Student: Here is the starting pair.

Target, adenylosuccinate lyase from Sphingobacterium: MHPQRIQQITEALFNNSASVIKRGILKYVTLEELLTLSLHPDERTAFRAAWALEHVLQADGSKDLLSQYSSILKIYNQSHNWSVLRSISKLIMLILKDRKTLDSMPESYVENILNTTFRILEDQYCPVAVRCNTYDILYAFVTLHPWIAHELRQIMQLDLEKNEMPALKSRAKKVMQRLERIAKT

Binder, a 68-residue minibinder: MLSIRSQLRKAIRQFLFAIDSLLRKIERAESSSSLSEEERERAIEELREEIISKKAKFIIQIIILLSQ

Modelled complex:
């Protein structure tokens, strides 16, 4: 991508609110450009591009989210930028809520999502927001891969021993309740 | 650099994923209406052989990790 175009996109992304991004950014920037920039070497550019993707694609049943999900998975699997991963993990959660998409997902994609998610959770620097999102990501695969339930319980128990954040406690409690309901069936 | 414990946990997760995936392929082959009986039996036998191979490779991998 041409440096002048990157600068134009970056300026638009940083000078506009979330509501303006939602309604208007695709007038100036394509989804393909935002996807490309989400892996840009400059961490601030990548962060704001992924943040814009989150806001544009966040609506339930977004055709663009589900049609571009392989590109979203690529960013998830390749990024080491926590701000990017916060936005992208939220989009992964939404993709995995669509049952048709989950049921038809190639097993290599599932394997890569799981490998990335465990890598993230094992990183001592993983922020609470990302960690919370990864609990939901792992939970989405528990029926397909029941061994994940045991791993997820252990991870959440250890995380709560280390961290007092209310958001983490709330998310872990909800996911534990979901796991218990599955175990009763 | 991963510790031996982290490498063991990663190896176990990869093995369990692979076995679950192969078992699902066997289920699909067993319920397939598009395969002849002969094709179905051959497909299932190949998948079972792959499971045996994955178990053997996993055991060797664990032995190597534990001998370090």
């Amino acid at each position: 991508m041409h440096p002048q175009r990157i600068q134009q996109i970056t300026e638009a992304l940083f000078n506009n609110s979330a509501s303006v991004i939602k309604r208007g950014i695709l007038k100036y920037v394509t989804l393909e450009e935002l996807l490309t920039l989400s892996l840009h070497p400059d961490e601030r550019t990548a962060f704001r591009a992924a943040w814009a993707l989150e806001h544009v694609l966040q609506a339930d049943g977004s055709k663009d989210l589900l049609s571009q999900y392989s590109s979203i998975l690529k960013i998830y699997n390749q990024s080491h930028n926590w701000s990017v991963l916060r936005s992208i993990s939220k989009l992964i959660m939404l993709i995995l809520k669509d049952r048709k998409t989950l049921d038809s997902m190639p097993e290599s994609y599932v394997e890569n999502i799981l490998n990335t998610t465990f890598r993230i959770l094992e990183d001592q620097y993983c922020p609470v927001a990302v960690r919370c999102n990864t609990y939901d990501i792992l939970y989405a695969f528990v029926t397909l891969h029941p061994w994940i339930a045991h791993e997820l319980r252990q991870i959440m128990q250890l995380d709560l021993e280390k961290n007092e954040m209310p958001a983490l406690k709330s998310r872990a409690k909800k996911v534990m309740q979901r796991l218990e309901r599955i175990a009763k069936t | 650099m991963l510790s031996i414990r982290s490498q063991l946990r990663k190896a176990i997760r990869q093995f369990l994923f692979a076995i679950d995936s192969l078992l699902r392929k066997i289920e699909r082959a067993e319920s397939s209406s598009s395969l002849s009986e002969e094709e179905r039996e051959r497909a299932i036998e190949e998948l079972r052989e792959e499971i045996i191979s994955k178990k053997a490779k996993f055991i060797i991998q664990i032995i190597i990790l534990l001998s370090q």

How does the binder sit?

Tutor: Its first helix lies against a mostly helical face of the target. All structures and binding outcomes here are computed, not measured. Residues numbered above 100 are the target's, the rest the binder's. Arg9 and Arg13 form salt bridges with Glu122, while Arg13, Leu16 and Phe17 lie along a largely hydrophobic patch including Leu114, Phe118 and Trp147. Farther along, Asp20 meets His145, and Ser21 and Arg24 meet Glu107. Each mutant is compared with the template, the best design so far.

Student: What happens with Asp20 to Ala and Arg24 to Lys?

Tutor: Asp20 hydrogen-bonds to His145, while Arg24 pairs with Glu107 and rests against Leu144. The mutant is predicted to bind more weakly. It has no reliable placement on the target. Alanine cannot make that hydrogen bond, which may matter, but the two mutations cannot be separated.

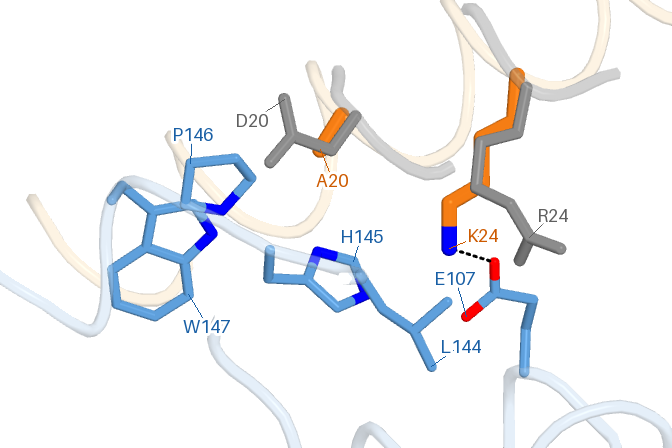
Asp20 to Ala and Arg24 to Lys near Glu107, Leu144 and His145, with old side chains gray, new ones orange and target residues blue. The close-ups each come from a single predicted structure, whose polar contacts are dashed; only those that persist from model to model count as bonds in the text.

Student: And Arg13 to Tyr?

Tutor: Arg13 lies against Phe118 and Trp147 and forms a salt bridge with Glu122. With tyrosine, the design is predicted to bind much more weakly. Its position becomes uncertain. A rigid, neutral ring probably cannot replace a flexible chain that runs past aromatics and delivers a positive charge.

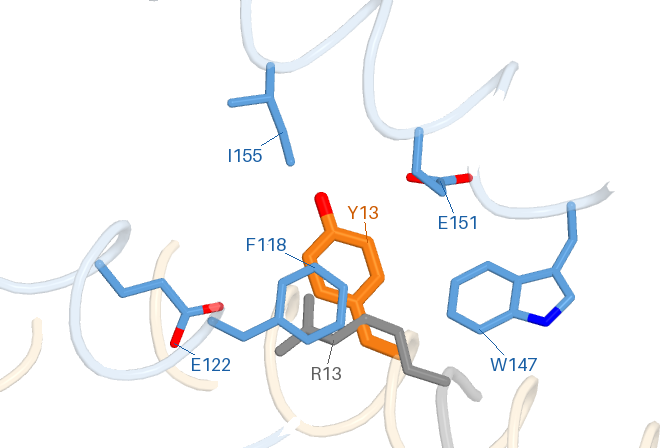
Arg13 to Tyr beside Phe118, Glu122 and Trp147.

Student: What about Arg13 to Val with Phe17 to Lys?

Tutor: Arg13 has those same partners, and Phe17 nestles against Val110, Glu111, Leu114 and His145. This pair is predicted to bind far more weakly. No dependable arrangement emerges. Valine lacks arginine's reach and charge, and lysine brings charge to a partly greasy surface, so either could be responsible.

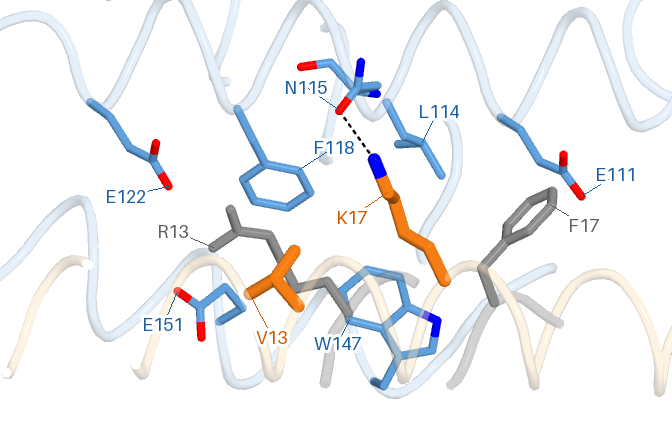
Arg13 to Val and Phe17 to Lys near Leu114, Phe118, Glu122 and Trp147.

Student: How do Leu22 to Ala and Leu65 to Ile fare?

Tutor: Neither leucine, one on each binder helix, consistently touches the target. Predicted binding is about the same. The replacements also stay clear of the interface, which likely explains it, and the template stands.

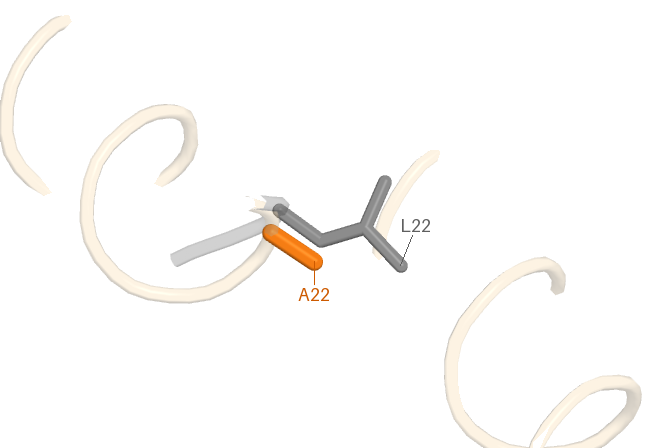
Leu22 to Ala, with no target residue close enough to draw.

Student: Suppose we make Gln14 to Met and Phe17 to Trp?

Tutor: Gln14 only grazes Asn115, while Phe17 occupies the site around Val110 and Leu114. Together, the mutations give a design predicted to bind more weakly. The model cannot place it with confidence. Tryptophan may be too bulky here, though methionine could contribute.

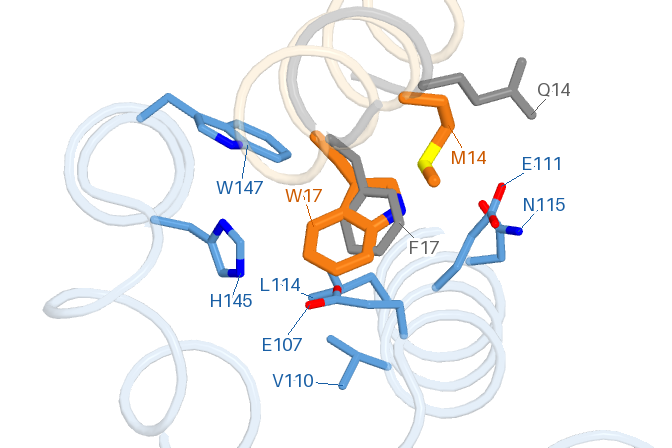
Gln14 to Met and Phe17 to Trp near Val110, Leu114, Asn115 and His145.

Student: What does Asp20 to Ser do?

Tutor: Asp20 hydrogen-bonds to His145, in a target loop. The serine mutant is predicted to bind much more tightly and becomes the template. Ser20 sits against His145 and hydrogen-bonds to both it and Trp147. Trp147 also gains a backbone hydrogen bond with Leu16 and contact with Phe17. A small, neutral hydroxyl probably lets the helix settle closer while preserving hydrogen bonding.

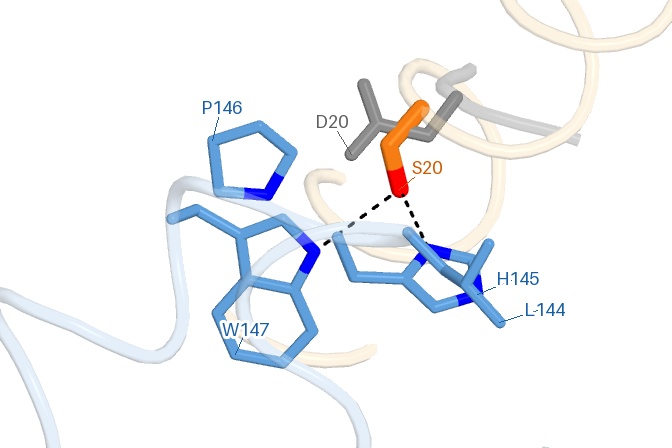
Asp20 to Ser beside His145 and Trp147.

Student: Next, Phe17 to Leu with Ser20 to Thr?

Tutor: Phe17 now touches Val110, Glu111, Leu114, His145 and Trp147, and Ser20 bonds to the last two. The result is predicted to bind far more weakly. Leu17 misses Val110 and His145. Thr20 keeps the hydrogen bonds but leans on Trp147 instead of His145. Leu16 loses its backbone bond, and Arg9 switches from Glu122 to Glu151. The helix seems to shift, though neither mutation can be singled out.

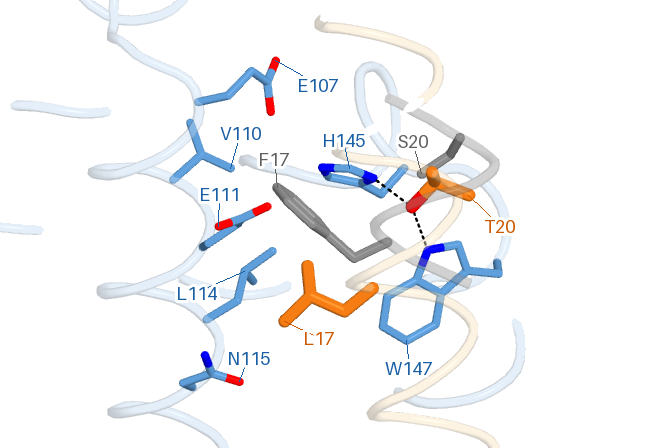
Phe17 to Leu and Ser20 to Thr near Val110, Leu114, His145 and Trp147.

Student: What about Leu16 to Asn and Arg24 to Val?

Tutor: Leu16 rests on Trp147 and shares a backbone hydrogen bond with it, while Arg24 contacts Glu107 and Leu144. This mutant is predicted to bind more tightly, so both mutations enter the template. Asn16 retains leucine's contacts. Val24 gives up the salt bridge but stays against Leu144, a reasonable partner for a small hydrophobic group. Arg13 now reaches Glu151, and Arg28 hydrogen-bonds to the backbone of Asp103. These additions may explain the gain, but which mutation drives it is unknown.

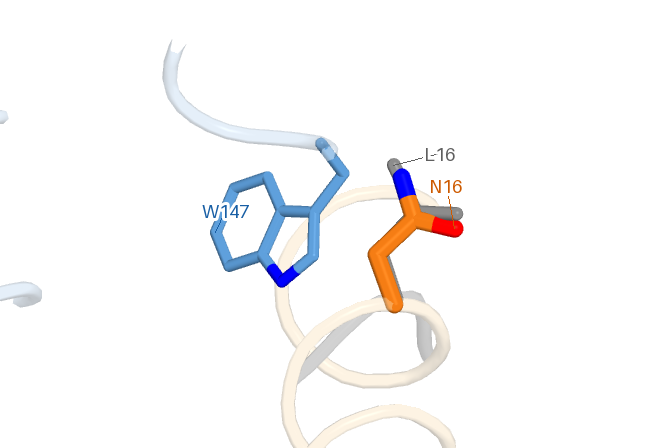
Leu16 to Asn beside Trp147.

Student: And Lys10 to Arg with Glu30 to Arg?

Tutor: Neither original residue has a lasting target contact. The mutant is predicted to bind about as tightly as the template, which stays. Neither arginine finds a partner, so extra positive charge there seems to offer little, even against this acidic face.

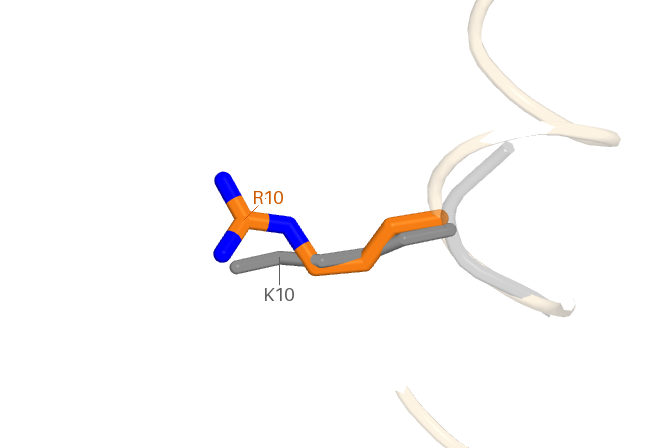
Lys10 to Arg, with no target residue within drawing range.

Student: How about Arg13 to Lys?

Tutor: Arg13 lies along Phe118, Trp147 and Glu151, forming salt bridges with both Glu122 and Glu151. With lysine, the binder is predicted to bind more weakly. Lys13 keeps the aromatic contacts and Glu122 but loses Glu151. Arginine's longer reach and broad guanidinium group probably let it serve both glutamates.

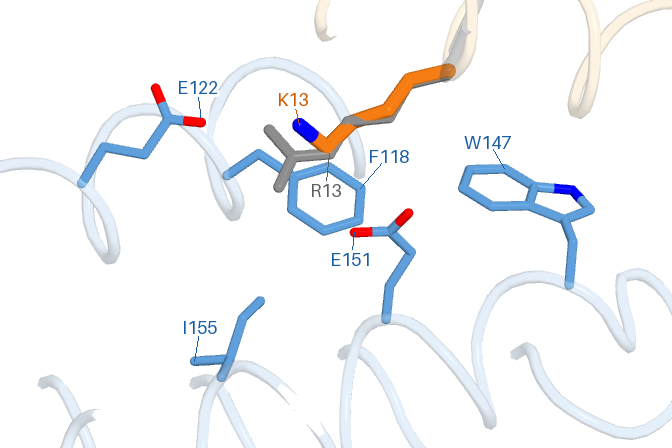
Arg13 to Lys among Phe118, Glu122, Trp147 and Glu151.

Student: What comes of Arg9 to Leu with Lys10 to Arg?

Tutor: Arg9 pairs with Glu122, and Lys10 has no regular partner. Predicted binding is essentially unchanged, and the template remains. Leu9 merely brushes Glu122 and Glu151, while Arg10 stays unengaged. The Arg9 salt bridge appears dispensable, perhaps because Arg13 also pairs with Glu122.

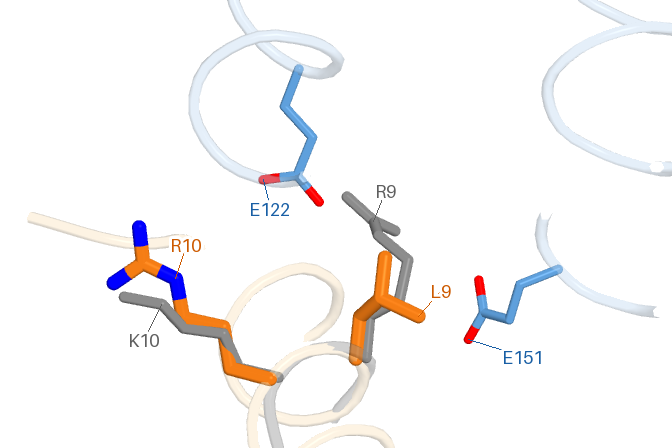
Arg9 to Leu and Lys10 to Arg near Glu122 and Glu151.

Student: And Phe17 to Ile?

Tutor: In this template, Phe17 touches Glu107, Val110, Glu111, Leu114, His145 and Trp147. The isoleucine mutant is predicted to bind much more weakly. Ile17 picks up Phe118 but loses Glu107, Val110 and His145. Ser21 gains a hydrogen bond to Glu111, yet Arg9's salt bridge, Arg13's packing against Glu151 and Asn16's backbone bond disappear. A shorter, branched side chain apparently cannot fill the ring's site and hold the helix in place.

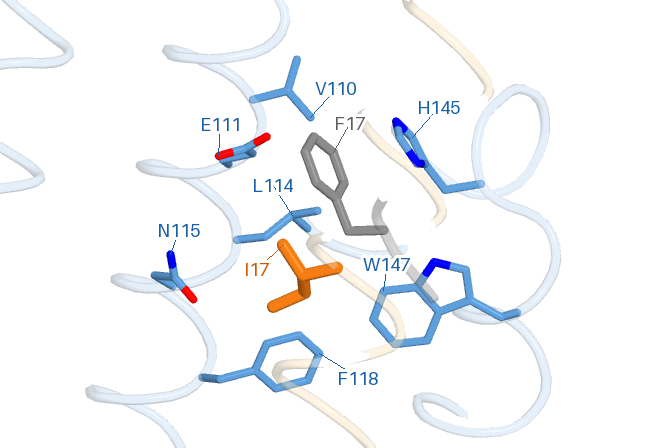
Phe17 to Ile near Val110, Leu114, Phe118, His145 and Trp147.

Student: What does Lys25 to Arg do?

Tutor: Lys25 forms a salt bridge with Glu107. The mutant is predicted to bind about equally well, so lysine stays. Arg25 makes the same bridge, suggesting either positive group serves.

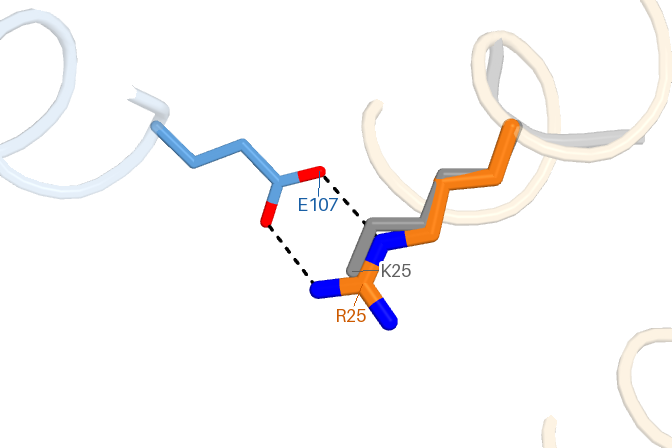
Lys25 to Arg beside Glu107.

Student: And Lys10 to Arg alone?

Tutor: Lys10 makes no persistent contact with the target. Predicted binding holds about level, leaving the template as it is. Arg10 finds no steady partner either, which probably explains the indifference.

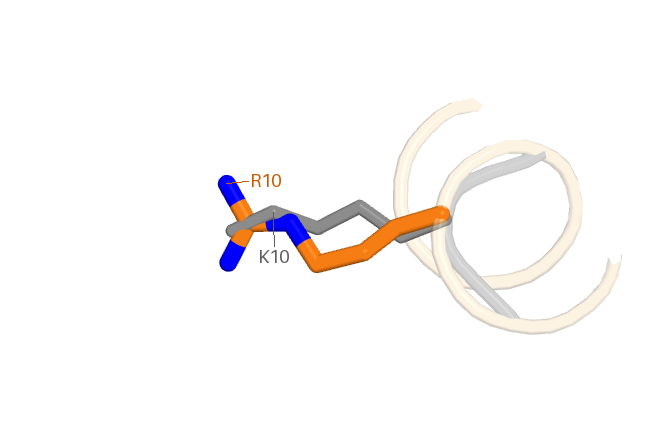
Lys10 to Arg, with no target residue near enough to show.

Student: What about Arg9 to Val with Phe17 to Leu?

Tutor: Arg9 pairs with Glu122, and Phe17 spans the site from Glu107 to Trp147. This design is predicted to bind far more weakly. Val9 has no consistent contact, and Leu17 loses Glu107, Val110 and His145. Arg13 no longer lies against Glu151, and the Lys25 salt bridge breaks. Since leucine was tolerated at position 9, losing the ring is the likelier cause, though it is not isolated here.

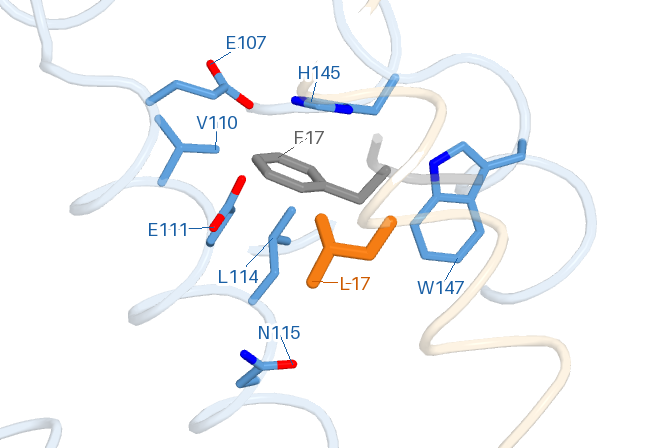
Phe17 to Leu near Glu107, Val110, Leu114, His145 and Trp147.

Student: Which design comes out best?

Tutor: The one carrying Leu16 to Asn, Asp20 to Ser and Arg24 to Val. It is predicted to bind much more tightly than the starting design, with a confidently modelled interface.

Final binder: MLSIRSQLRKAIRQFNFAISSLLVKIERAESSSSLSEEERERAIEELREEIISKKAKFIIQIIILLSQ

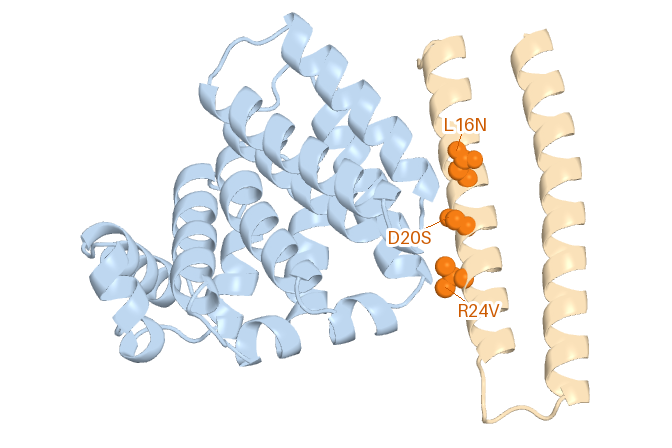
The whole final complex, with the target pale blue, the binder pale orange and side chains that differ from the start as orange spheres.

Student: So what does this target want from a binder?

Tutor: The predictions favor a helix anchored at positions 13, 17 and 20. They favor arginine at 13, crossing Phe118 and Trp147 to reach Glu122 and Glu151; phenylalanine at 17, filling the site by Val110, Leu114 and His145; and small, neutral serine at 20, hydrogen-bonding to His145 and Trp147. Asn16 and Val24 are favored as a pair, and either lysine or arginine at 25 suits Glu107. Position 9 looks more forgiving, and the mutations tried at 10, 22, 30 and 65 matter little.

The predictions argue against aspartate at 20, and against trading Arg13 for a neutral ring or even lysine. They also discourage replacing Phe17: isoleucine fares poorly alone, as do leucine, lysine and tryptophan alongside other mutations.